Sequence variants of an antibody Fv designed against L-rhamnose mutarotase

The target is L-rhamnose mutarotase from Lachnoclostridium phytofermentans: MVRKAFKMQLFEGQAKEYEKRHNELWPEMKEMIHEYGGSNYTIFLDEETNVLYGYIELEDEEKWDKTAETEICKKWWAFMADIMETNPDNSPVSVSLKNVFHLD

The starting Fv, with its heavy (HC) and light (LC) chains each numbered sequentially, is: VH: QVQLVQSGAEVKKPGSSVKVSCKASGYDPGDILISWVRQAPGQGLEYLGIIILDVGVPNYNEKFKGRVTITADKSTSTAYMELSSLRSEDTAVYYCARSDFDRKTEEELFNVWGQGTMVTVSS VL: DVVMTQSPLSLPVTLGQPASISCRSSQSLLSIDGDNMLYWFQQRPGQSPRRLIYKASNRDSGVPDRFSGSGSGTDFTLKISRVEAEDVGVYYCMQGIRRPFTFGQGTKLEIK

In silico complex, binder last:
Amino acid sequence: MVRKAFKMQLFEGQAKEYEKRHNELWPEMKEMIHEYGGSNYTIFLDEETNVLYGYIELEDEEKWDKTAETEICKKWWAFMADIMETNPDNSPVSVSLKNVFHLD
Amino acid sequence: QVQLVQSGAEVKKPGSSVKVSCKASGYDPGDILISWVRQAPGQGLEYLGIIILDVGVPNYNEKFKGRVTITADKSTSTAYMELSSLRSEDTAVYYCARSDFDRKTEEELFNVWGQGTMVTVSS
Amino acid sequence: DVVMTQSPLSLPVTLGQPASISCRSSQSLLSIDGDNMLYWFQQRPGQSPRRLIYKASNRDSGVPDRFSGSGSGTDFTLKISRVEAEDVGVYYCMQGIRRPFTFGQGTKLEIK
């Protein structure tokens, strides 16, 4: 079990739209996340800075990295690209966070 | 060494369409992303949109949405930009530019440019 | 859209003297990963644009070291320490923080 956290940048004024799109998460995206070993995926928003803080639990990090090659992931990224900072391939600009504590 | 080779100059009438091709050559380990930028005579640069060659997913400058269509043929490593309902103000040199993005190396926007394609719209 | 404003628009320079071009953006270009998403291009007469500087301060391979980029946030500068005849052309800044990507108006550098 790998615990991964990261931060991303939402554009100003997009908090409600971001929440709406995730409340309407495509069924194929949910299936892909679980198929590639992801679970307990939670995203928090700091409304003062519009920074998104993601947390996900992964069965295997190498397996998870292959999600980037799936067509459904690339379509989701393109769909989200108008409201947040993205790389040229539409993937979110993401900064990994250091795991400094875990309590079972 | 990556190169972008574009199709030749075109003269078009108002109301017609033009389709410009951009062939990428040279091996690259990352995704190939092709952007389209135009430059009217004596003027600056204007971004039209981008496509990921391998997937064929375009993103457009909203200013041109509805008139511009960007497509890709990954078997030939060629991107296409089609502009419809041409007007005289669409007279410009149309460039393709490559953005290399490799998640490992985090490579950069617009690092290779095509030679440009002059499109003249006149009655 | 992010507005990019260049100054000056025309830059006559004596050969061998320094040149400086300013680029200002309507929004911060600082990405969450700490990079400033600002790019400099050179367009020589009759040629395609050529990238000189990426992410504000990184010089592309093959670009002479007399070119340097600096700045952060909304204010950026391209400097040429000693202008040479081959530097004649138009210089553009571009932002890459959000779509659509946008360019400054261009700065025409000429030898006087």

All structures and effects on binding are computed rather than measured, and may be mistaken.

Mutant 1 introduces LC p.Met37Arg in CDR-L1, where the methionine has no consistent contact with the target. It scores above the starting design and becomes the reference, the best design so far, on which further edits are made. The arginine reaches just far enough to graze target Asn87 and Val93. A long polar side chain may suit this spot, although such light contacts do not fully explain the gain.

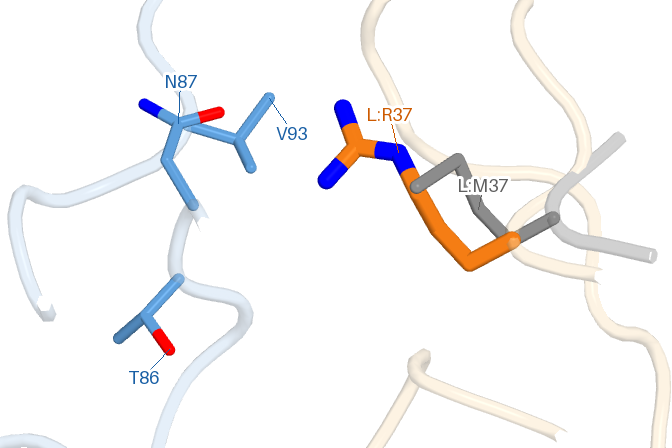
LC p.Met37Arg, with the old side chain in gray, the new one in orange, and target Thr86, Asn87 and Val93 in blue. Here and below, any dashes link polar atoms that lie close in one sampled model; the description keeps to bonds found in a majority of the models.

Mutant 2 combines HC p.Ile52Ser with LC p.Ile32His, p.Arg37Ser and p.Gly96Leu. In the reference, LC Ile32 nestles against target Lys7, Met8, Gln9, Val51 and Val93, and its backbone hydrogen-bonds to Glu85. HC Ile52 skims target Asp89 and Asn90, LC Arg37 skims Asn87 and Val93, and LC Gly96 has no regular partner. The mutant ranks far lower and is discarded. LC His32 forms new hydrogen bonds but loses target Val51, while the other new residues make no lasting contact. A polar ring may fit poorly where isoleucine sat, but its effect cannot be separated from the rest, including removal of LC Arg37.

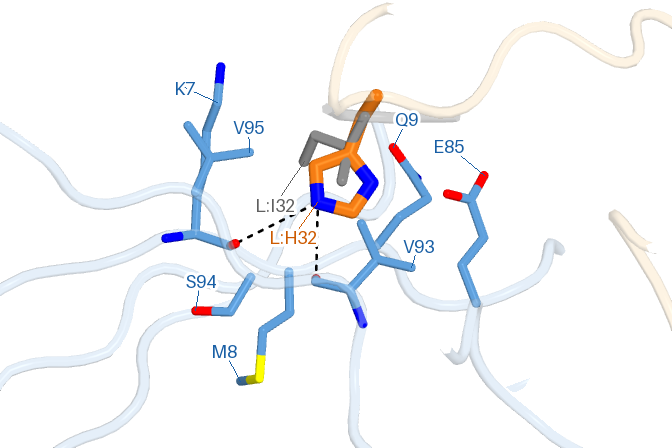
LC p.Ile32His with target Lys7, Met8, Gln9, Glu85 and Val93.

In mutant 3, LC p.Asp33Leu replaces a CDR-L1 aspartate that rests against target Val93. The edit is predicted to be deleterious and is not kept. Leucine touches both target Val93 and Val95, but the hydrogen bond from LC Ser31 to target Glu85 and the salt bridge from HC Asp31 to target Lys74 disappear. The added hydrophobic contact may come at the price of shifting how the Fv sits.

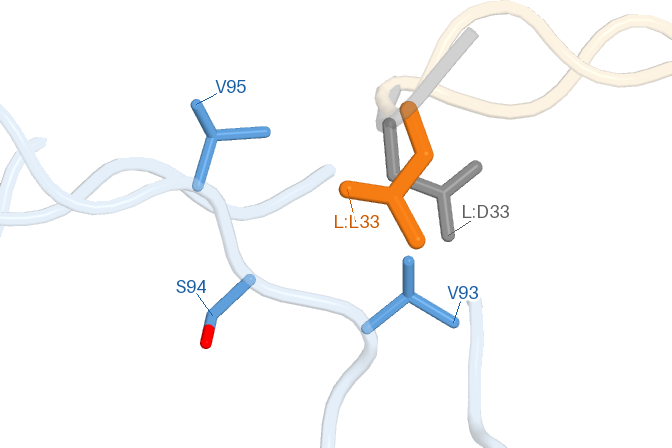
LC p.Asp33Leu with target Val93, Ser94 and Val95.

Mutant 4 carries HC p.Leu33Lys, p.Arg103Lys and p.Glu108Leu, plus LC p.Arg98Phe. HC Leu33 lies against target Pro88 and Asp89, HC Glu108 against Pro88, and LC Arg98 against Phe11. HC Arg103 contacts target Ala68 and Trp77 and forms a salt bridge with Asp89, close to the like-charged Lys74. The combination underperforms severely in silico, so the reference stands. HC Lys103 and Leu108 disengage, whereas HC Lys33 hydrogen-bonds to the target Pro88 backbone and LC Phe98 stays on Phe11. Positive charge alone seems insufficient to preserve the contacts of HC Arg103, though no single edit can be blamed.

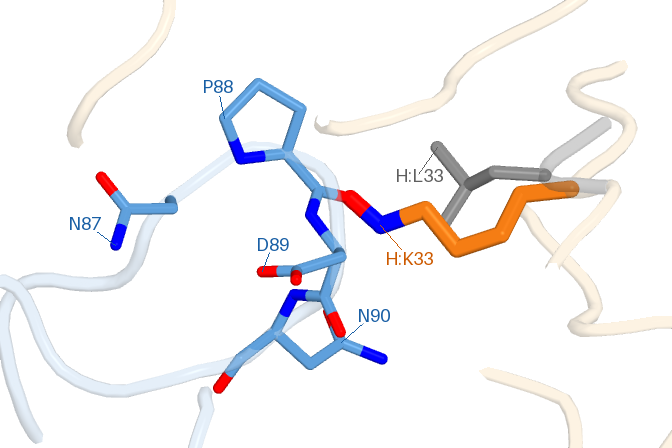
HC p.Leu33Lys with target Asn87, Pro88, Asp89 and Asn90.

Mutant 5, HC p.Phe101Tyr, adds a hydroxyl to the CDR-H3 ring that covers target Asn87, Pro88 and Asp89. It scores level with the reference and is not adopted. Tyrosine preserves the packing and hydrogen-bonds to target Asn87. That bond may only repay the cost of taking the hydroxyl out of water.

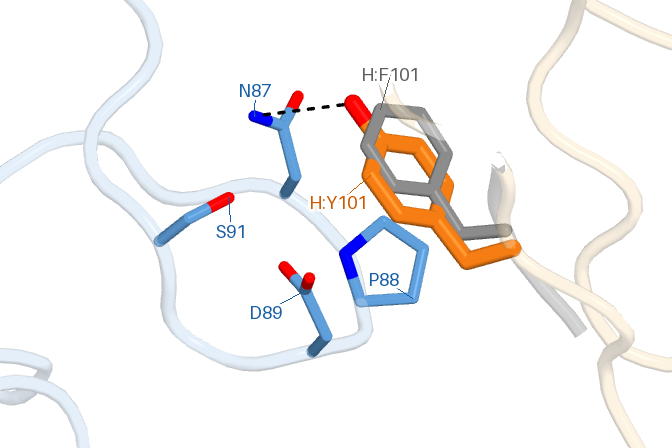
HC p.Phe101Tyr with target Asn87, Pro88, Asp89 and Ser91.

Mutant 6 makes the single edit HC p.Arg103Phe, at the CDR-H3 arginine that meets target Ala68, Trp77 and Asp89. This is expected to hurt, and arginine is retained. Phenylalanine keeps only target Ala68. HC Asp31 and Asp54 lose their salt bridges to target Lys74, while HC Lys104 gains one to Asp65. A rigid, uncharged ring probably cannot reproduce the arginine's mix of reach and polarity.

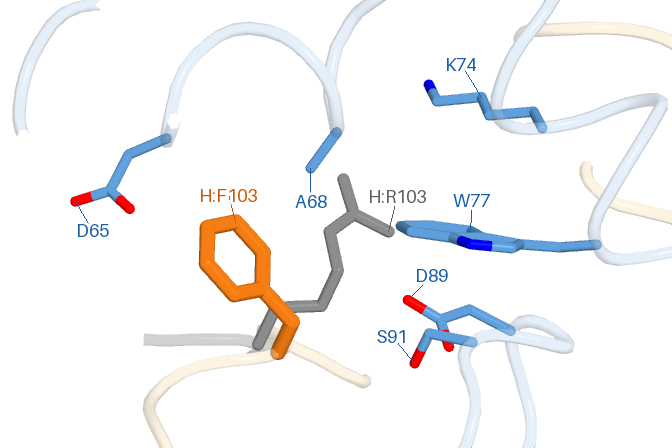
HC p.Arg103Phe with target Asp65, Ala68, Lys74, Trp77 and Asp89.

Mutant 7 joins HC p.Asp54Tyr and p.Arg103Val to LC p.Leu30His and p.Arg98Leu. Beforehand, HC Asp54 pairs with target Lys74, HC Arg103 has the contacts just described, LC Leu30 brushes target Glu85, and LC Arg98 leans on Phe11. The mutant scores far below the reference and is dropped. Neither new HC residue engages the target, and HC Phe101 comes away from target Asn87 and Pro88, although the edited LC positions keep their contacts. A loosened HC interface is a plausible cause.

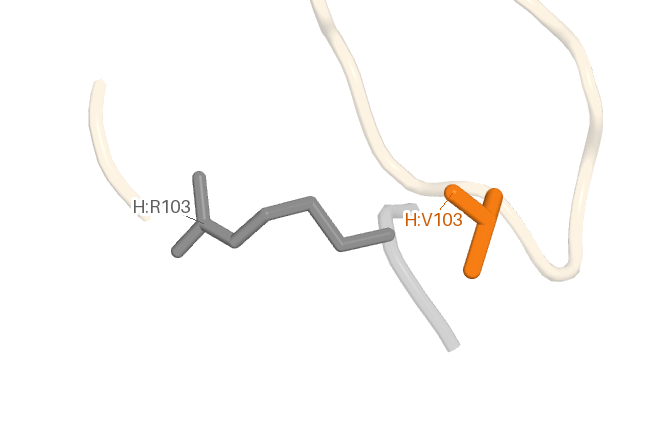
HC p.Arg103Val, with the old binder superimposed on the new pose and no target residue near enough to draw.

In mutant 8, HC p.Leu33Ile alters the CDR-H1 residue lying against target Pro88 and Asp89. It ranks slightly higher and becomes the reference. Isoleucine has the same partners, so the contacts do not explain the difference. Branching nearer the backbone may give a marginally better fit.

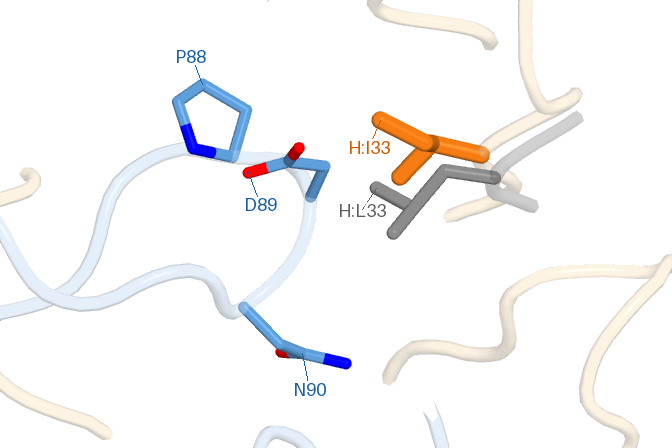
HC p.Leu33Ile with target Pro88, Asp89 and Asn90.

Mutant 9 carries LC p.Arg99Phe in CDR-L3, where the arginine hydrogen-bonds to target Asn90. It underperforms the reference in silico and is set aside. Phenylalanine finds no stable partner, and although HC Glu107 and Leu109 now touch target Pro88, HC Ile52 loses Asn90 and HC Arg103 loses Trp77. This polar part of the target loop appears better served by a hydrogen-bond donor.

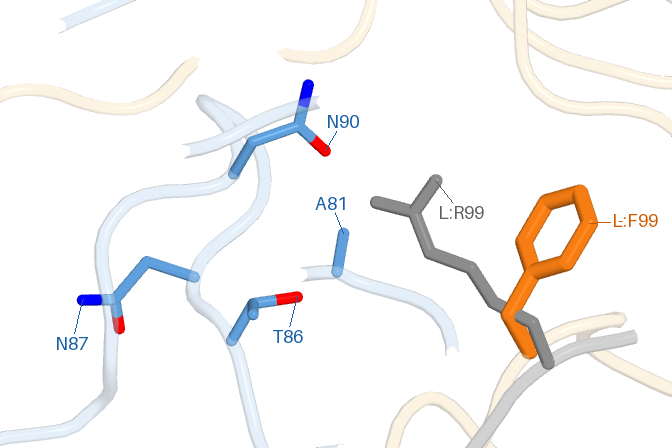
LC p.Arg99Phe with target Ala81, Thr86, Asn87 and Asn90.

Mutant 10, LC p.Arg98Tyr, changes the neighboring arginine, which leans on target Phe11. The edit is predicted to be neutral and is not carried forward. Tyrosine also rests on target Phe11, with small gains and losses elsewhere. Since phenylalanine and leucine kept this contact too, it probably depends on side-chain surface more than on charge.

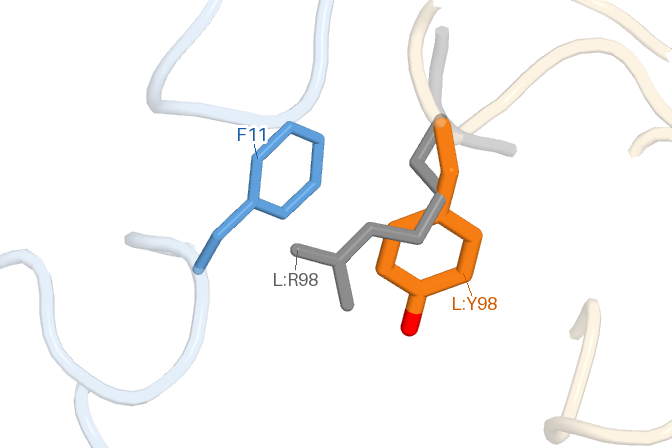
LC p.Arg98Tyr with target Phe11.

Mutant 11 introduces HC p.Asn59Arg at a CDR-H2 position in marginal contact with target Asp82. It ranks alongside the reference, which is unchanged. Arginine forms a salt bridge with target Asp82 and a hydrogen bond to the Ala78 backbone. The cost of desolvating and ordering a flexible charged side chain may cancel what these bonds provide.

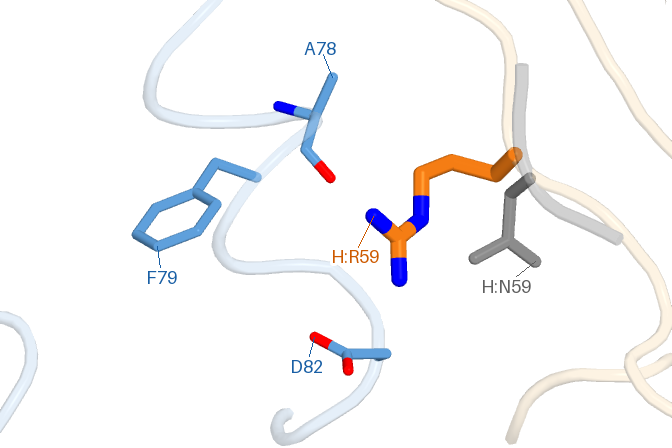
HC p.Asn59Arg with target Ala78, Phe79 and Asp82.

Mutant 12 combines HC p.Asp31Thr and p.Ile52Leu with LC p.Ser31Ala and p.Phe101Tyr. In the reference, HC Asp31 forms a salt bridge with target Lys74, HC Ile52 touches Asp89 and Asn90, LC Ser31 hydrogen-bonds to Glu85, and LC Phe101 has no persistent contact. The set scores slightly above the reference and replaces it. HC Leu52 stays against target Asp89, while only faint contacts link HC Thr31 to target Lys74, LC Ala31 to Glu85 and Val93, and LC Tyr101 to Pro88. HC Arg103 is no longer close to target Lys74, which may ease repulsion. The lost polar bonds seem dispensable in this setting, but the gain cannot be assigned to one edit.

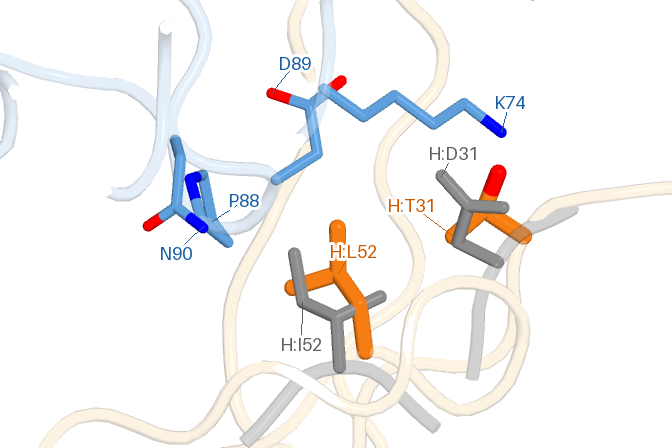
HC p.Ile52Leu and p.Asp31Thr with target Lys74, Pro88, Asp89 and Asn90.

In mutant 13, HC p.Phe101Thr replaces the ring over target Asn87, Pro88 and Asp89. The edit is expected neither to help nor to hurt, and phenylalanine stays. Threonine gives up target Asn87 but holds Pro88 and Asp89, and HC Ser99 takes over from HC Glu108 against Pro88. HC Arg103 trades target Ala68 and Trp77 for the Asp65 backbone. CDR-H3 apparently adjusts around a smaller residue.

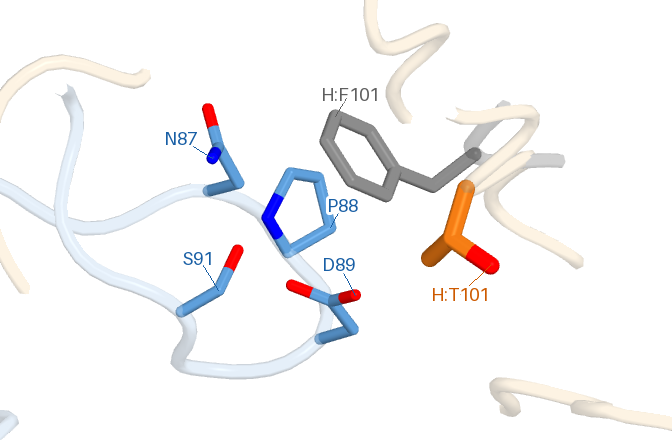
HC p.Phe101Thr with target Asn87, Pro88, Asp89 and Ser91.

Mutant 14 carries HC p.Arg103Tyr and p.Glu106Tyr with LC p.Ile32Trp and p.Arg99Ser. In the reference, HC Arg103 lies on target Ala68 and Trp77, HC Glu106 grazes Ser94, LC Ile32 occupies the strand surface around Val51, and LC Arg99 bonds to Asn90. The set is predicted to be strongly deleterious and is rejected. The complex cannot be modelled reliably, so the new contacts are unknown. Tryptophan may be too large for its site, and other replacements of either arginine have already ranked lower on their own.

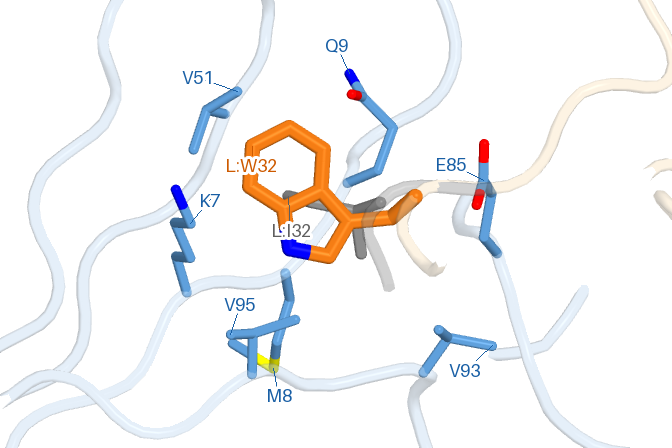
LC p.Ile32Trp with target Lys7, Met8, Gln9, Val51 and Val93.

Mutant 15, HC p.Ile33Val, shortens the side chain facing target Pro88 and Asp89. It performs on a par with the reference in silico, and isoleucine is kept. Valine reaches the same residues, suggesting that a smaller branched group suffices. Elsewhere, HC Arg103 shifts from target Ala68 and Trp77 to Ser91.

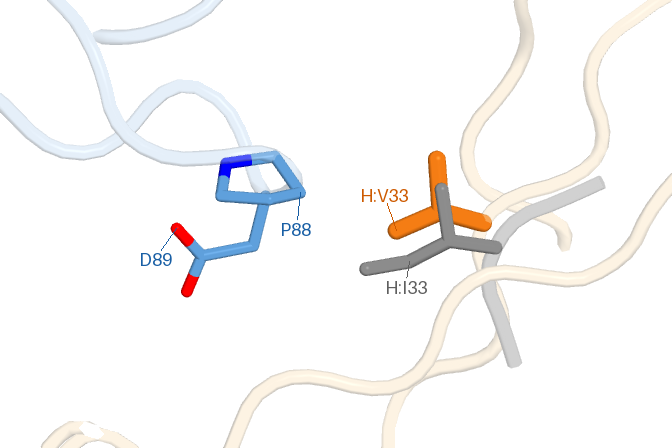
HC p.Ile33Val with target Pro88 and Asp89.

Mutant 16 places HC p.Thr31Trp in CDR-H1, where threonine only skims target Lys74. Its rank is essentially unchanged, and the edit is not retained. Tryptophan spreads across target Ala68, Lys74 and Asp89, while HC Glu108 loses Pro88 and LC Ile32 exchanges Met8 for Val95. The extra packing may be offset by these adjustments.

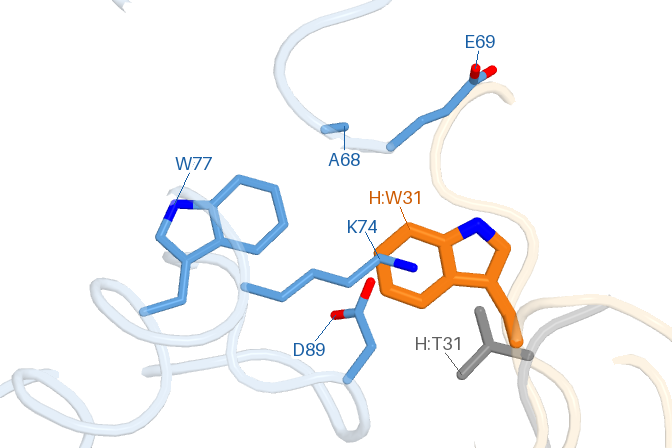
HC p.Thr31Trp with target Ala68, Lys74, Trp77 and Asp89.

Mutant 17 groups HC p.Leu52Ile, p.Phe101Tyr and p.Phe110Asp with LC p.Tyr101Leu. HC Leu52 touches target Asp89, HC Phe101 covers Asn87 to Asp89, LC Tyr101 brushes Pro88, and HC Phe110 has no regular target partner. The mutant scores about the same as the reference, which stays in place. HC Ile52 keeps target Asp89, and HC Tyr101 and LC Arg37 hydrogen-bond to Asn87, while HC Asp110 and LC Leu101 do not engage the target. As in mutant 5, bonding to target Asn87 seems to add little, though opposing effects could be hidden here.

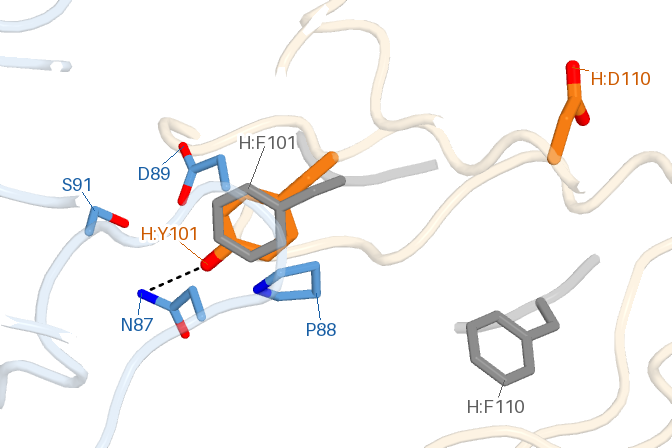
HC p.Phe101Tyr and p.Phe110Asp with target Asn87, Pro88, Asp89 and Ser91.

Mutant 18 brings together HC p.Leu52Asn and p.Arg103Thr with LC p.Ile32Tyr and p.Arg98Val. The original HC residues contact target Asp89, Ala68 and Trp77, and the LC residues contact the target strands and Phe11. These edits are expected to hurt greatly, and none is kept. No dependable binding geometry emerges to explain the result. Like mutants 2 and 14, this one puts a ring in place of LC Ile32, which hints at a shape restriction without isolating it.

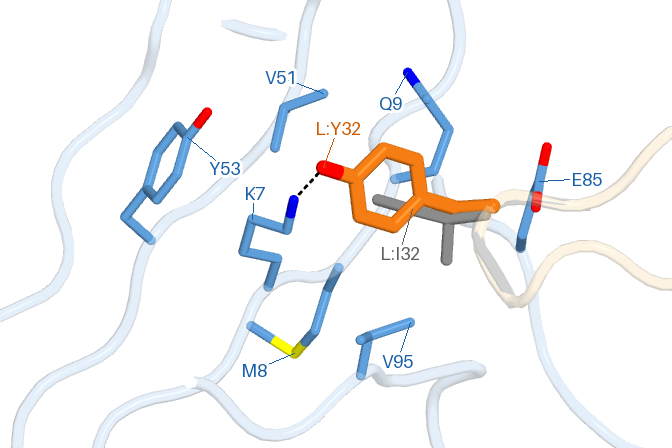
LC p.Ile32Tyr with target Lys7, Met8, Gln9, Val51 and Tyr53.

In mutant 19, LC p.Ala31Lys replaces a CDR-L1 alanine in light contact with target Glu85 and Val93. It ranks far lower than the reference and is not adopted. Lysine presses against both residues and hydrogen-bonds to the target Thr86 backbone, but LC Ile97 loses Glu85 and the CDR-H3 contacts rearrange. A position that accommodates serine or alanine probably lacks room for a long charged side chain.

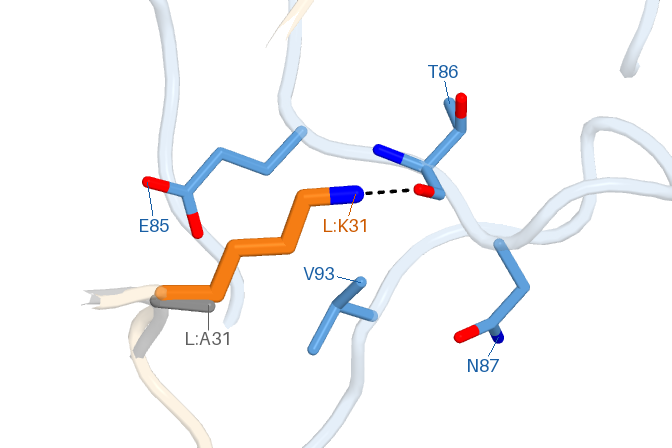
LC p.Ala31Lys with target Glu85, Thr86, Asn87 and Val93.

The best design overall is mutant 12, which ranks far higher than the start and has a confidently predicted interface. It carries HC p.Asp31Thr, p.Leu33Ile and p.Ile52Leu, and LC p.Ser31Ala, p.Met37Arg and p.Phe101Tyr.

Its sequence is: VH: QVQLVQSGAEVKKPGSSVKVSCKASGYDPGTIIISWVRQAPGQGLEYLGIILLDVGVPNYNEKFKGRVTITADKSTSTAYMELSSLRSEDTAVYYCARSDFDRKTEEELFNVWGQGTMVTVSS VL: DVVMTQSPLSLPVTLGQPASISCRSSQSLLAIDGDNRLYWFQQRPGQSPRRLIYKASNRDSGVPDRFSGSGSGTDFTLKISRVEAEDVGVYYCMQGIRRPYTFGQGTKLEIK

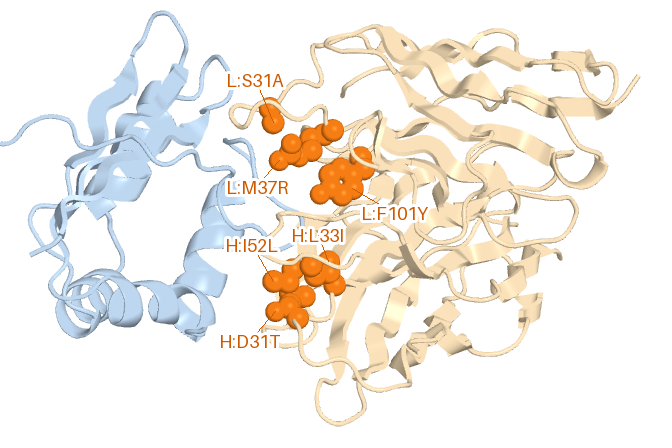
The whole final complex, with the target in pale blue, the binder in pale orange and side chains that differ from the start as orange spheres.

The predictions favor a binder that surrounds the target loop from Glu85 to Asn90 while touching the adjacent strands and helices. On the loop, they favor a branched aliphatic residue at HC 33, leucine or isoleucine at HC 52, and a hydrogen-bonding arginine at LC 99. HC 101 accepts phenylalanine, tyrosine or threonine, and HC Glu108 and LC Ile97 add packing. Arginine at LC 37 gives the clearest predicted gain from a single edit, despite its sparse contacts.

On the target strands, the favored arrangement is LC Ile32 flanked by a small residue at LC 31 and aspartate at LC 33, while arginine or tyrosine at LC 98 covers nearby target Phe11. On the helices, HC Asp54 pairs with target Lys74, and HC Val55 and Val57 supply compact nonpolar surface. Arginine is preferred at HC 103, although its partners vary.

The predictions argue against lysine at LC 31, leucine at LC 33, and phenylalanine at LC 99 or HC 103. Rings at LC 32 also look unfavorable, but appear only alongside other edits. Added contacts alone are a poor guide, since a new salt bridge at HC 59, a hydrogen bond at HC 101 and broader packing at HC 31 each leave predicted binding about where it was.